# Redesigning a minibinder against MlrC

The target is microcystin degradation protein MlrC from Alphaproteobacteria, and the sequence used here may represent just one of its domains.

Target sequence: MNVRLWYPHLDVYDTVRRMLALIVAWSERDMTPERLYVSDFYLASPALLHKTRMDSETRKDFQALSVMRPEKGFLSYPSSQMLFAKMEPVQKEALRTIVGKGFVAIEPLRQGRIEGGDKLPEIADTVFVTQAERRVVEFLVESFARIGADAPGELRLSTGLRRPGT

Starting binder, a miniprotein of 68 residues: MAEDLFEESLEYSRDRFLKRYKELKEFIKKHPGSKEGKEAEEKLKELKKEMKFFSSFTGYDFEDFEKE

Modelled complex:
């Protein structure tokens, strides 16, 4: 019996889909695995951006997306860090799958850079996002990407998101 | 173990797409020409785009459901 709840954050396919959308859209700054994982987290949970520290310009860009604040619920508020930690094995598996299919180049990745692989153009036009997700992707790769661009510790301070050994 | 999670994820998503596809097709059939039926047609178009991506990513073929 396959009765279980679908959680996009913990679904490897959906994580691959979200990551590919971010990779295809990324154009202006060096993407690192940390940036990809954090951006994927927020693409899956855009409401949690309300809890992220932003300068006023970035906050204005985020507010223009009209993303709803996290709903109030008794004992149901996710800790961003707890959810992010739970996503680690799924995000690592998704990235391994993306590399294995040739969508991300392995040699730059060994040096901490996410760069498109030889096969990425074959699927770039078919990578699916909803209309709401597309707006979030654009924010994440442009305005949000300014956070910590010159200082990786700033990304961690702004988001509170960390992974051991990174 | 990670391969097991990935394969389960693919099977779950395949089943989710097929279930949603059937639901939208049946709704459209029952509500021809209505505002709600037209909205369901747009959702079906969007679902088909995701199913196309899923097929190109996985190699899975959603063969006969489009004929119904």
């Amino acid at each position: 019996m396959n009765v279980r709840l679908w959680y996009p954050h913990l679904d490897v396919y959906d994580t691959v889909r979200r990551m590919l959308a971010l990779i295809v859209a990324w154009s202006e700054r060096d993407m690192t695995p940390e940036r990809l994982y954090v951006s994927d987290f927020y693409l899956a949970s855009p409401a949690l951006l309300h809890k992220t520290r932003m300068d006023s310009e970035t906050r204005k860009d985020f507010q223009a997306l009209s993303v709803m604040r996290p709903e109030k619920g008794f004992l149901s508020y996710p800790s961003s860090q707890m959810l992010f930690a739970k996503m680690e094995p799924v995000q690592k598996e998704a990235l391994r799958t993306i590399v294995g299919k040739g969508f991300v180049a392995i040699e730059p990745l060994r040096q901490g850079r996410i760069e498109g692989g030889d096969k990425l153009p074959e699927i770039a036009d078919t990578v699916f996002v909803t209309q709401a997700e597309r707006r979030v992707v654009e924010f994440l790769v442009e305005s949000f990407a300014r956070i910590g661009a010159d200082a990786p510790g700033e990304l961690r301070l702004s988001t509170g998101l960390r992974r051991p050994g990174t | 173990m990670a391969e097991d999670l990935f394969e389960e994820s693919l099977e779950y998503s395949r089943d989710r797409f097929l279930k949603r596809y059937k639901e939208l097709k049946e709704f459209i059939k029952k509500h021809p020409g209505s505002k709600e039926g037209k909205e369901a047609e747009e959702k079906l178009k969007e679902l088909k785009k995701e199913m196309k991506f899923f097929s190109s990513f996985t190699g899975y073929d959603f063969e006969d459901f489009e004929k119904e």

The site combines helical residues of the target, including V12, Y13, R17, T97 and K101, with loop residues such as W6, D11, F103 and F128. The binder meets it with two helices. All structures here are computed, and each stated effect on binding comes from a calculated interface score rather than from an experiment.

## L5K

Binder L5, in the first helix, only grazes target V12. With lysine there, predicted binding is essentially unchanged. The new side chain finds no lasting partner, which suggests that this position contributes little. The starting design stays in place.

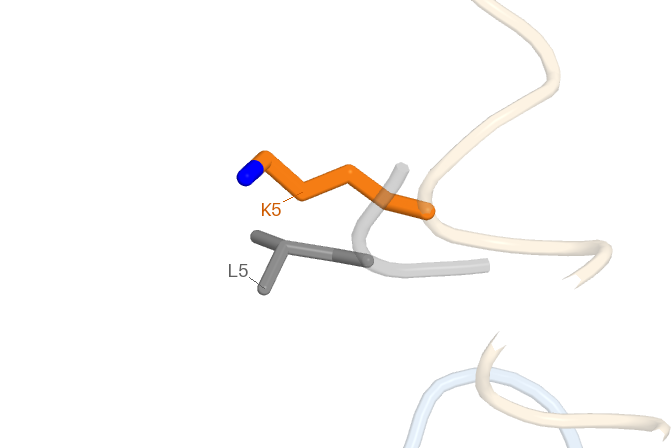
L5K, with the old side chain in gray and the new one in orange; target residues, blue in these close-ups, are too distant to appear here. Dashes in these pictures mark polar contacts in a single prediction; the text follows the consensus of the predictions, so the two can differ.

## E46N

Binder E46, in the second helix, rests against target F128. Its replacement by asparagine is neutral by the score and is not kept. Asparagine touches the same ring, so the contact apparently needs no negative charge.

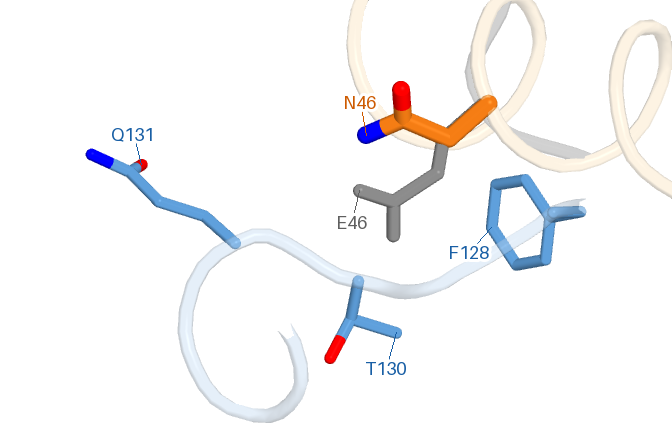
E46N with target F128, T130 and Q131.

## S9K/E50W

In the first helix, binder S9 touches target V12 and hydrogen-bonds to D11 and the backbone of V12 and Y13. In the second, binder E50 hydrogen-bonds to target Y13, forms a salt bridge with R17, touches F128 and lies near the like-charged D14.

The pair is expected to reduce affinity. Lysine retains only the contact with target V12, while tryptophan lies against Y13, D14, R17 and F128. Added bulk seems a poor trade for the lost polar bonds, though either replacement could be responsible.

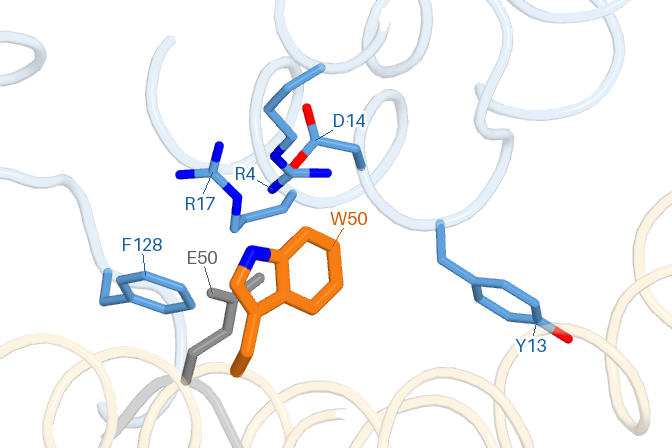
E50W with target R4, Y13, D14, R17 and F128.

## A2K/F53Y

Binder A2, at the start of the first helix, touches target E93. Binder F53, in the second, nestles among target Y13, R17, L20, T126, V127 and F128.

This design is inferior by the score. Lysine leaves target E93 and merely brushes R96. Tyrosine keeps most of the ring's neighbors but loses target L20, and binder E50 loses its bond to Y13. A hydroxyl may sit badly in this largely nonpolar pocket, but its effect cannot be separated from that of A2K.

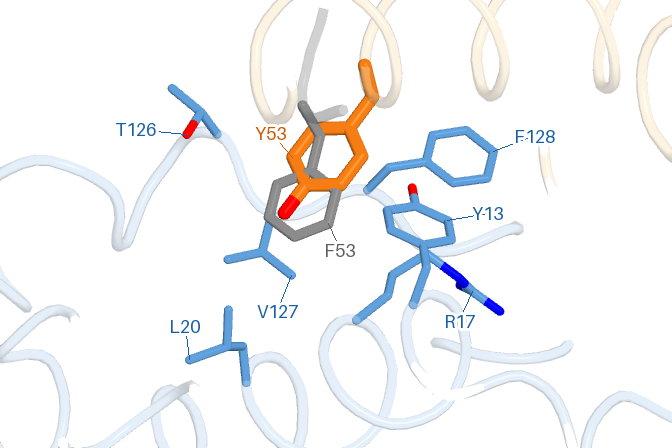
F53Y with target Y13, R17, L20, T126, V127 and F128.

## F53L

Here leucine alone replaces binder F53, the ring lying between target Y13, L20 and F128. The change is predicted to destabilize the complex severely, and no reliable binding arrangement emerges. Leucine is also hydrophobic, so the pocket probably needs the size or flat shape of phenylalanine.

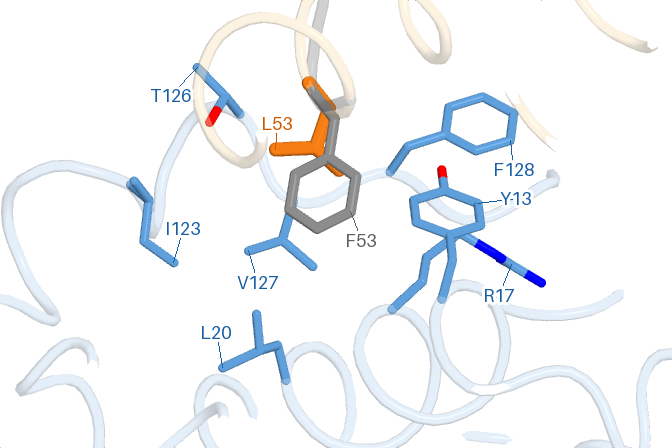
F53L laid onto the earlier design's pose, with target Y13, R17, L20, I123 and T126 to F128.

## F57L

Binder F57, one turn further along the second helix, contacts target V16, T97, K101 and F103, and its backbone hydrogen-bonds to K101. Leucine here is predicted to boost binding greatly.

It gives up target T97, keeps the other interactions and adds Y13 and I123. Binder F53 now reaches target I123 too, although binder S9 loses its bonds to D11 and the V12 backbone. The smaller, branched side chain may let the helix settle more snugly into the hydrophobic surface. This becomes the best design so far, and F57L is carried forward.

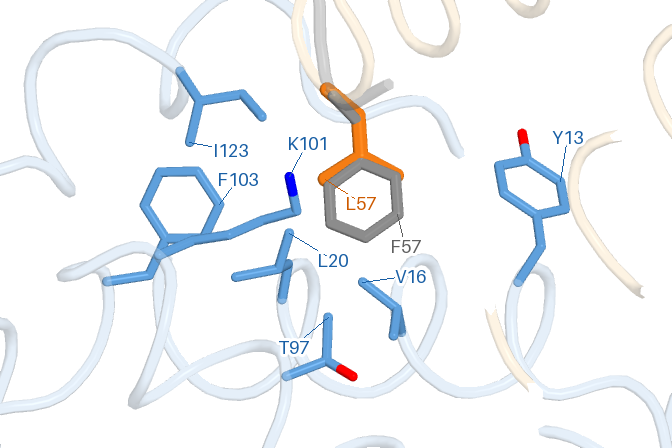
F57L with target Y13, V16, L20, T97, K101, F103 and I123.

## F53L on the F57L background

Binder F53, whose pocket now includes target I123, is again changed to leucine. The predicted effect is strongly negative, and the binder once more cannot be placed with confidence. The same replacement can evidently have opposite effects one helical turn apart.

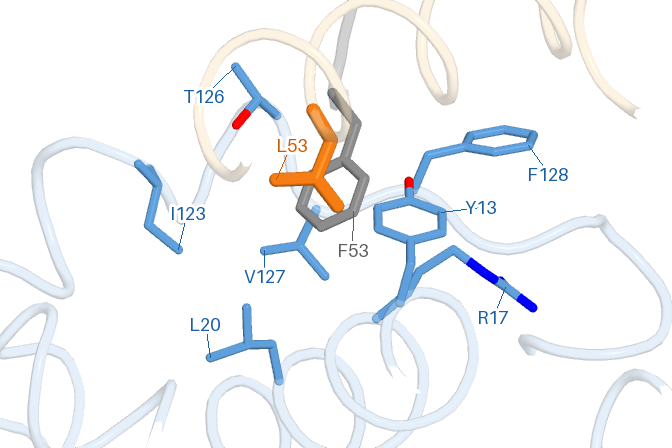
F53L with target Y13, R17, L20, I123 and T126 to F128.

## E50V/F53M

Valine replaces binder E50, which bonds to target Y13 and touches F128, and methionine replaces F53 in the adjoining pocket. The combination is expected to reduce affinity sharply. The model is too uncertain to show contacts, but valine cannot make the side-chain hydrogen bond and methionine lacks a rigid ring, so both may contribute.

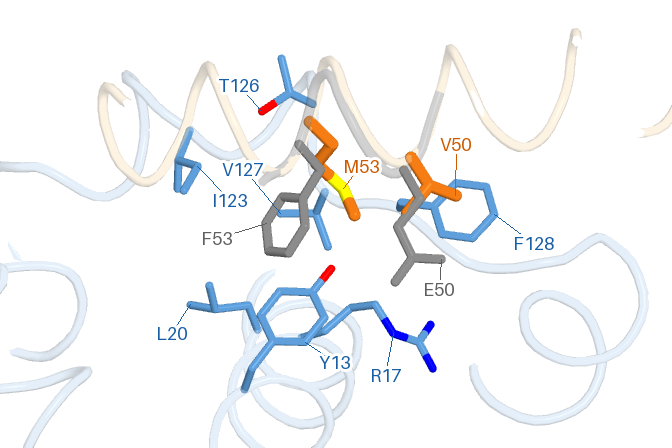
E50V/F53M laid onto the earlier design's pose, with target Y13, R17, L20, I123 and T126 to F128.

## F6V

Binder F6 extends from the first helix to target V12, Y13, T97 and K101. Valine is predicted to diminish binding. It only skims target V12 and E93, and nearby binder S9 and L10 lose interactions with Y13. Valine is probably too short to span this patch.

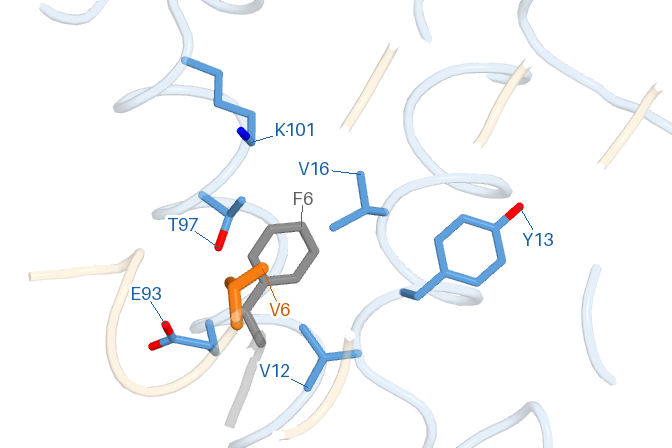
F6V with target V12, Y13, V16, E93, T97 and K101.

## Y12R/F53T

Binder Y12, in the first helix, leans on target W6 and hydrogen-bonds to the backbone of R4 and W6. It becomes arginine, while F53, in the pocket beside target L20, becomes threonine.

The result is far inferior by the score. Arginine has no stable partner. Threonine touches target R17 and bonds to the backbone of T126 and F128, but the ring's hydrophobic contacts are gone. Given the F53L results, the emptied pocket is the likelier cause.

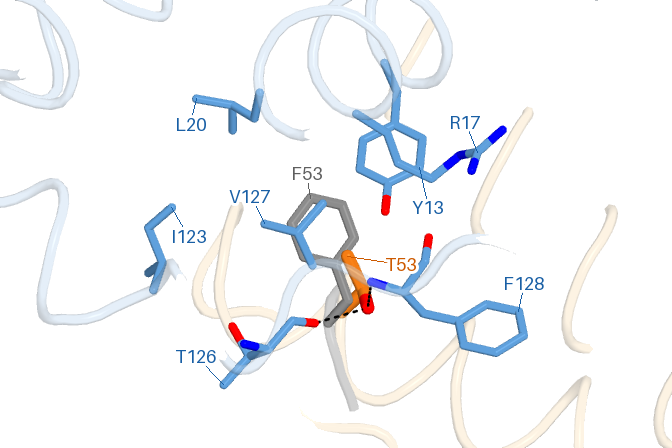
F53T with target Y13, R17, L20, I123 and T126 to F128.

## E50D

Aspartate shortens binder E50, the neighbor of target Y13, D14 and F128, while preserving its charge. The predicted effect is negative. Aspartate still bonds to target Y13 and remains near D14, but binder F6 loses K101, F53 loses I123 and S9 loses its bond to the Y13 backbone. Keeping hold of the tyrosine with a shorter side chain may pull other contacts out of line.

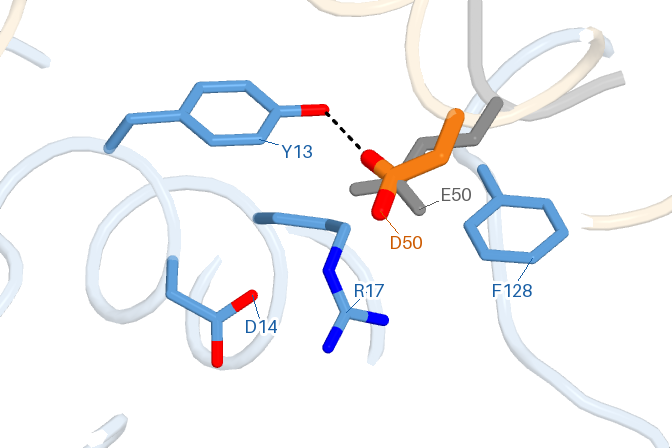
E50D with target Y13, D14, R17 and F128.

## F6V/E46R

Valine again replaces binder F6, which spans target V12, Y13, T97 and K101, and arginine replaces E46, now only lightly touching target F128. Together they are predicted to destabilize the complex greatly.

Valine reaches just target V12 and E93, and binder F53 and L57 lose I123 and F103, respectively. The drop exceeds that for F6V alone, hinting at a cost from arginine, although its faint contact with target F128 does not explain one.

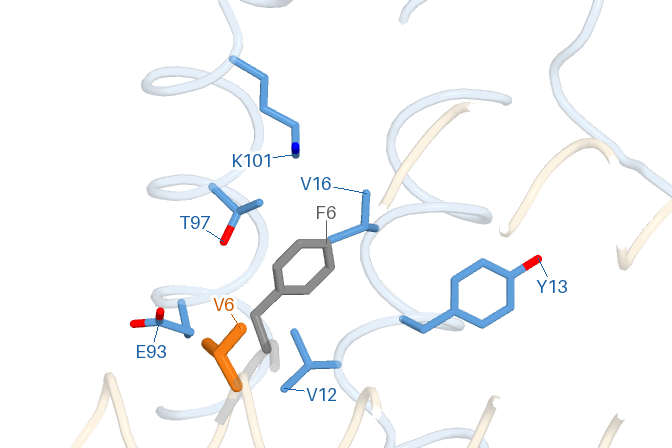
F6V with target V12, Y13, V16, E93, T97 and K101.

## Y12R/F53N

Arginine replaces binder Y12 beside target R4 and W6, and asparagine replaces F53 between target Y13 and F128. This design is expected to reduce affinity heavily and yields no trustworthy model of the complex. A small polar amide is presumably a poor filler for the pocket, though Y12R is not tested separately.

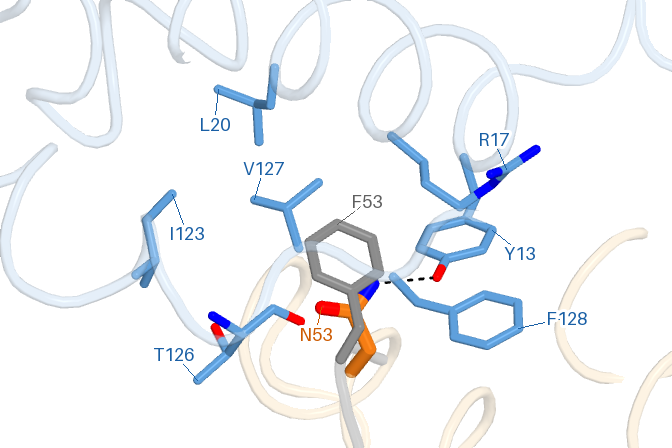
F53N with target Y13, R17, L20, I123 and T126 to F128.

## F17A

Binder F17, in the first helix, lies against target Y13. Trimming it to alanine is predicted to diminish binding. Alanine makes no persistent contact, and binder E50 loses its bond to target Y13. The phenyl ring may help hold that tyrosine in position for other partners.

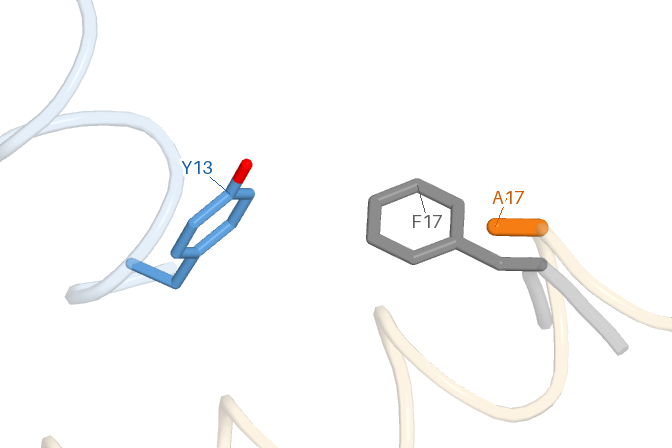
F17A with target Y13.

## E50D/F54L

Binder E50 and F54, both in the second helix and both touching target Y13, become aspartate and leucine. The predicted effect is severely negative, with no dependable placement of the binder. Because E50D alone costs less, removing the F54 ring probably adds to the damage.

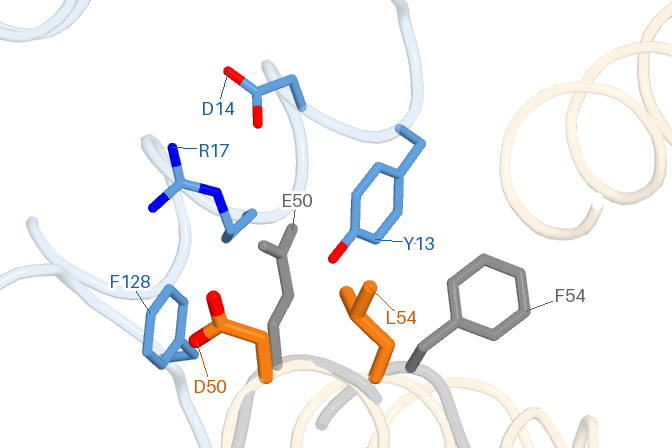
E50D/F54L laid onto the earlier design's pose, with target Y13, D14, R17 and F128.

## Y12R/K43A

Binder Y12, which holds the target loop at R4 and W6, becomes arginine. Binder K43, a second-helix residue with no regular target contact, becomes alanine.

This design is superior by the score. Arginine trades the loop interactions for a salt bridge with target D11, while alanine stays clear of the target. The charge pair is a plausible source of the gain, but neither replacement is tested alone. Both join F57L in the best design so far.

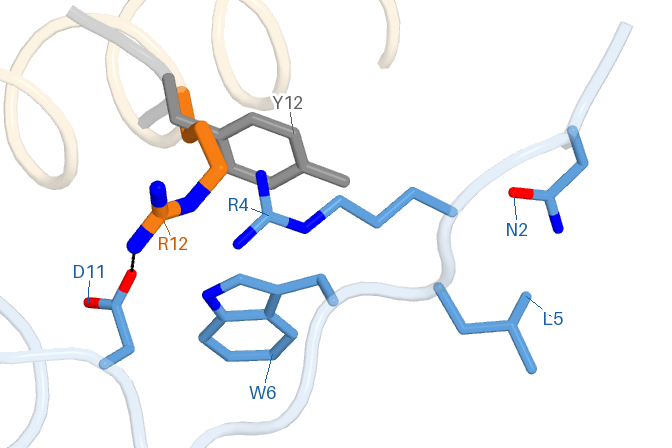
Y12R with target N2, R4, L5, W6 and D11.

## S13N

Binder S13, in the first helix, sits against target Y13. Asparagine leaves the expected affinity about the same and is not adopted. It keeps that contact, and both it and binder S9 gain bonds to target D11. Binder F6 and S9 lose packing against Y13, however, and L57 loses F103, so gains and losses may cancel.

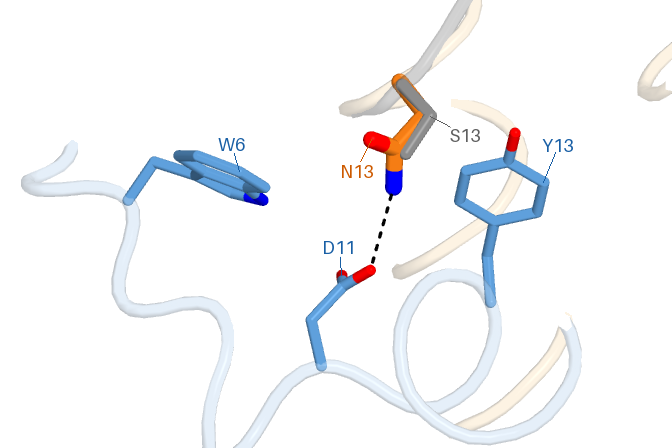
S13N with target W6, D11 and Y13.

## L5K on the Y12R/K43A/F57L background

Binder L5, still at the fringe of target V12, again becomes lysine. The predicted effect is negligible, and leucine stays. This time the residue touches target E93 and makes a backbone hydrogen bond with it, but new contacts at the rim seem to count for little.

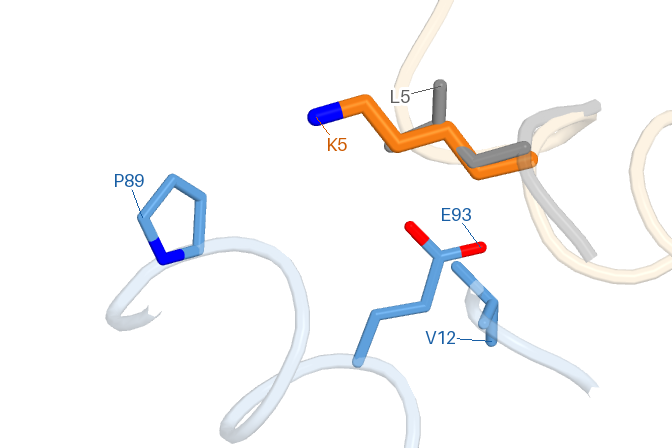
L5K with target V12, P89 and E93.

## L5K/E50H

Lysine at binder L5, near target V12, is now paired with histidine at E50. In the best design so far, this glutamate bonds to target Y13, touches F128 and forms a salt bridge with R17.

The pair is predicted to diminish binding markedly, and the binder shifts on the target. Lysine has no consistent contact. Histidine bonds to target Y13 and touches W6, R17 and F128, but the salt bridge is lost. Since L5K alone is neutral, E50H is the probable cause.

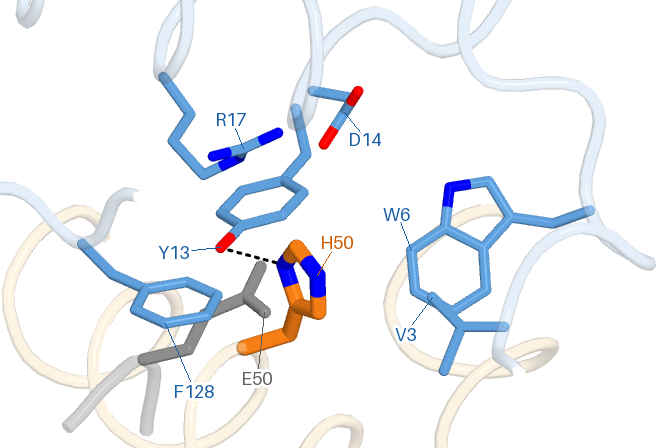
E50H with target V3, W6, Y13, D14, R17 and F128.

## What this target wants from a binder

The best design overall carries Y12R, K43A and F57L. It is far superior to the start by the score, and its interface is modelled with confidence.

Final sequence: MAEDLFEESLERSRDRFLKRYKELKEFIKKHPGSKEGKEAEEALKELKKEMKFFSSLTGYDFEDFEKE

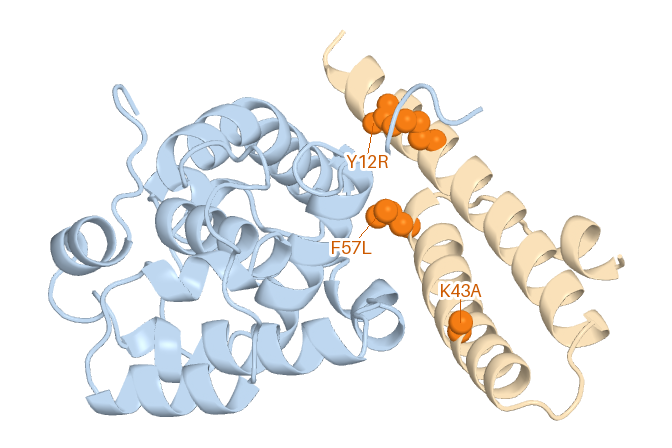
The final complex, with the target in pale blue, the binder in pale orange and the side chains that differ from the start as orange spheres.

The predictions favor a hydrophobic core built around target Y13. Binder position 53 calls for phenylalanine in the pocket lined by target Y13, R17, L20, I123 and T126 to F128, whereas position 57 does better with leucine against V16, F103 and I123. Large aromatic side chains are favored at binder positions 6 and 17, and probably at 54.

Around this core, the predictions favor glutamate at binder position 50, where it can reach target Y13 and R17. Arginine at binder position 12, facing target D11, is favored in combination with K43A. Serine at binder position 9 is worth retaining for its bond to the target backbone, though it is never changed alone.

Binder positions 5, 13 and 46 tolerate lysine, asparagine and asparagine, respectively, without predicted gain. The changes to avoid are those that shrink the aromatic side chains around target Y13, other than F57, put polar groups in the F53 pocket, or alter the length or charge of E50.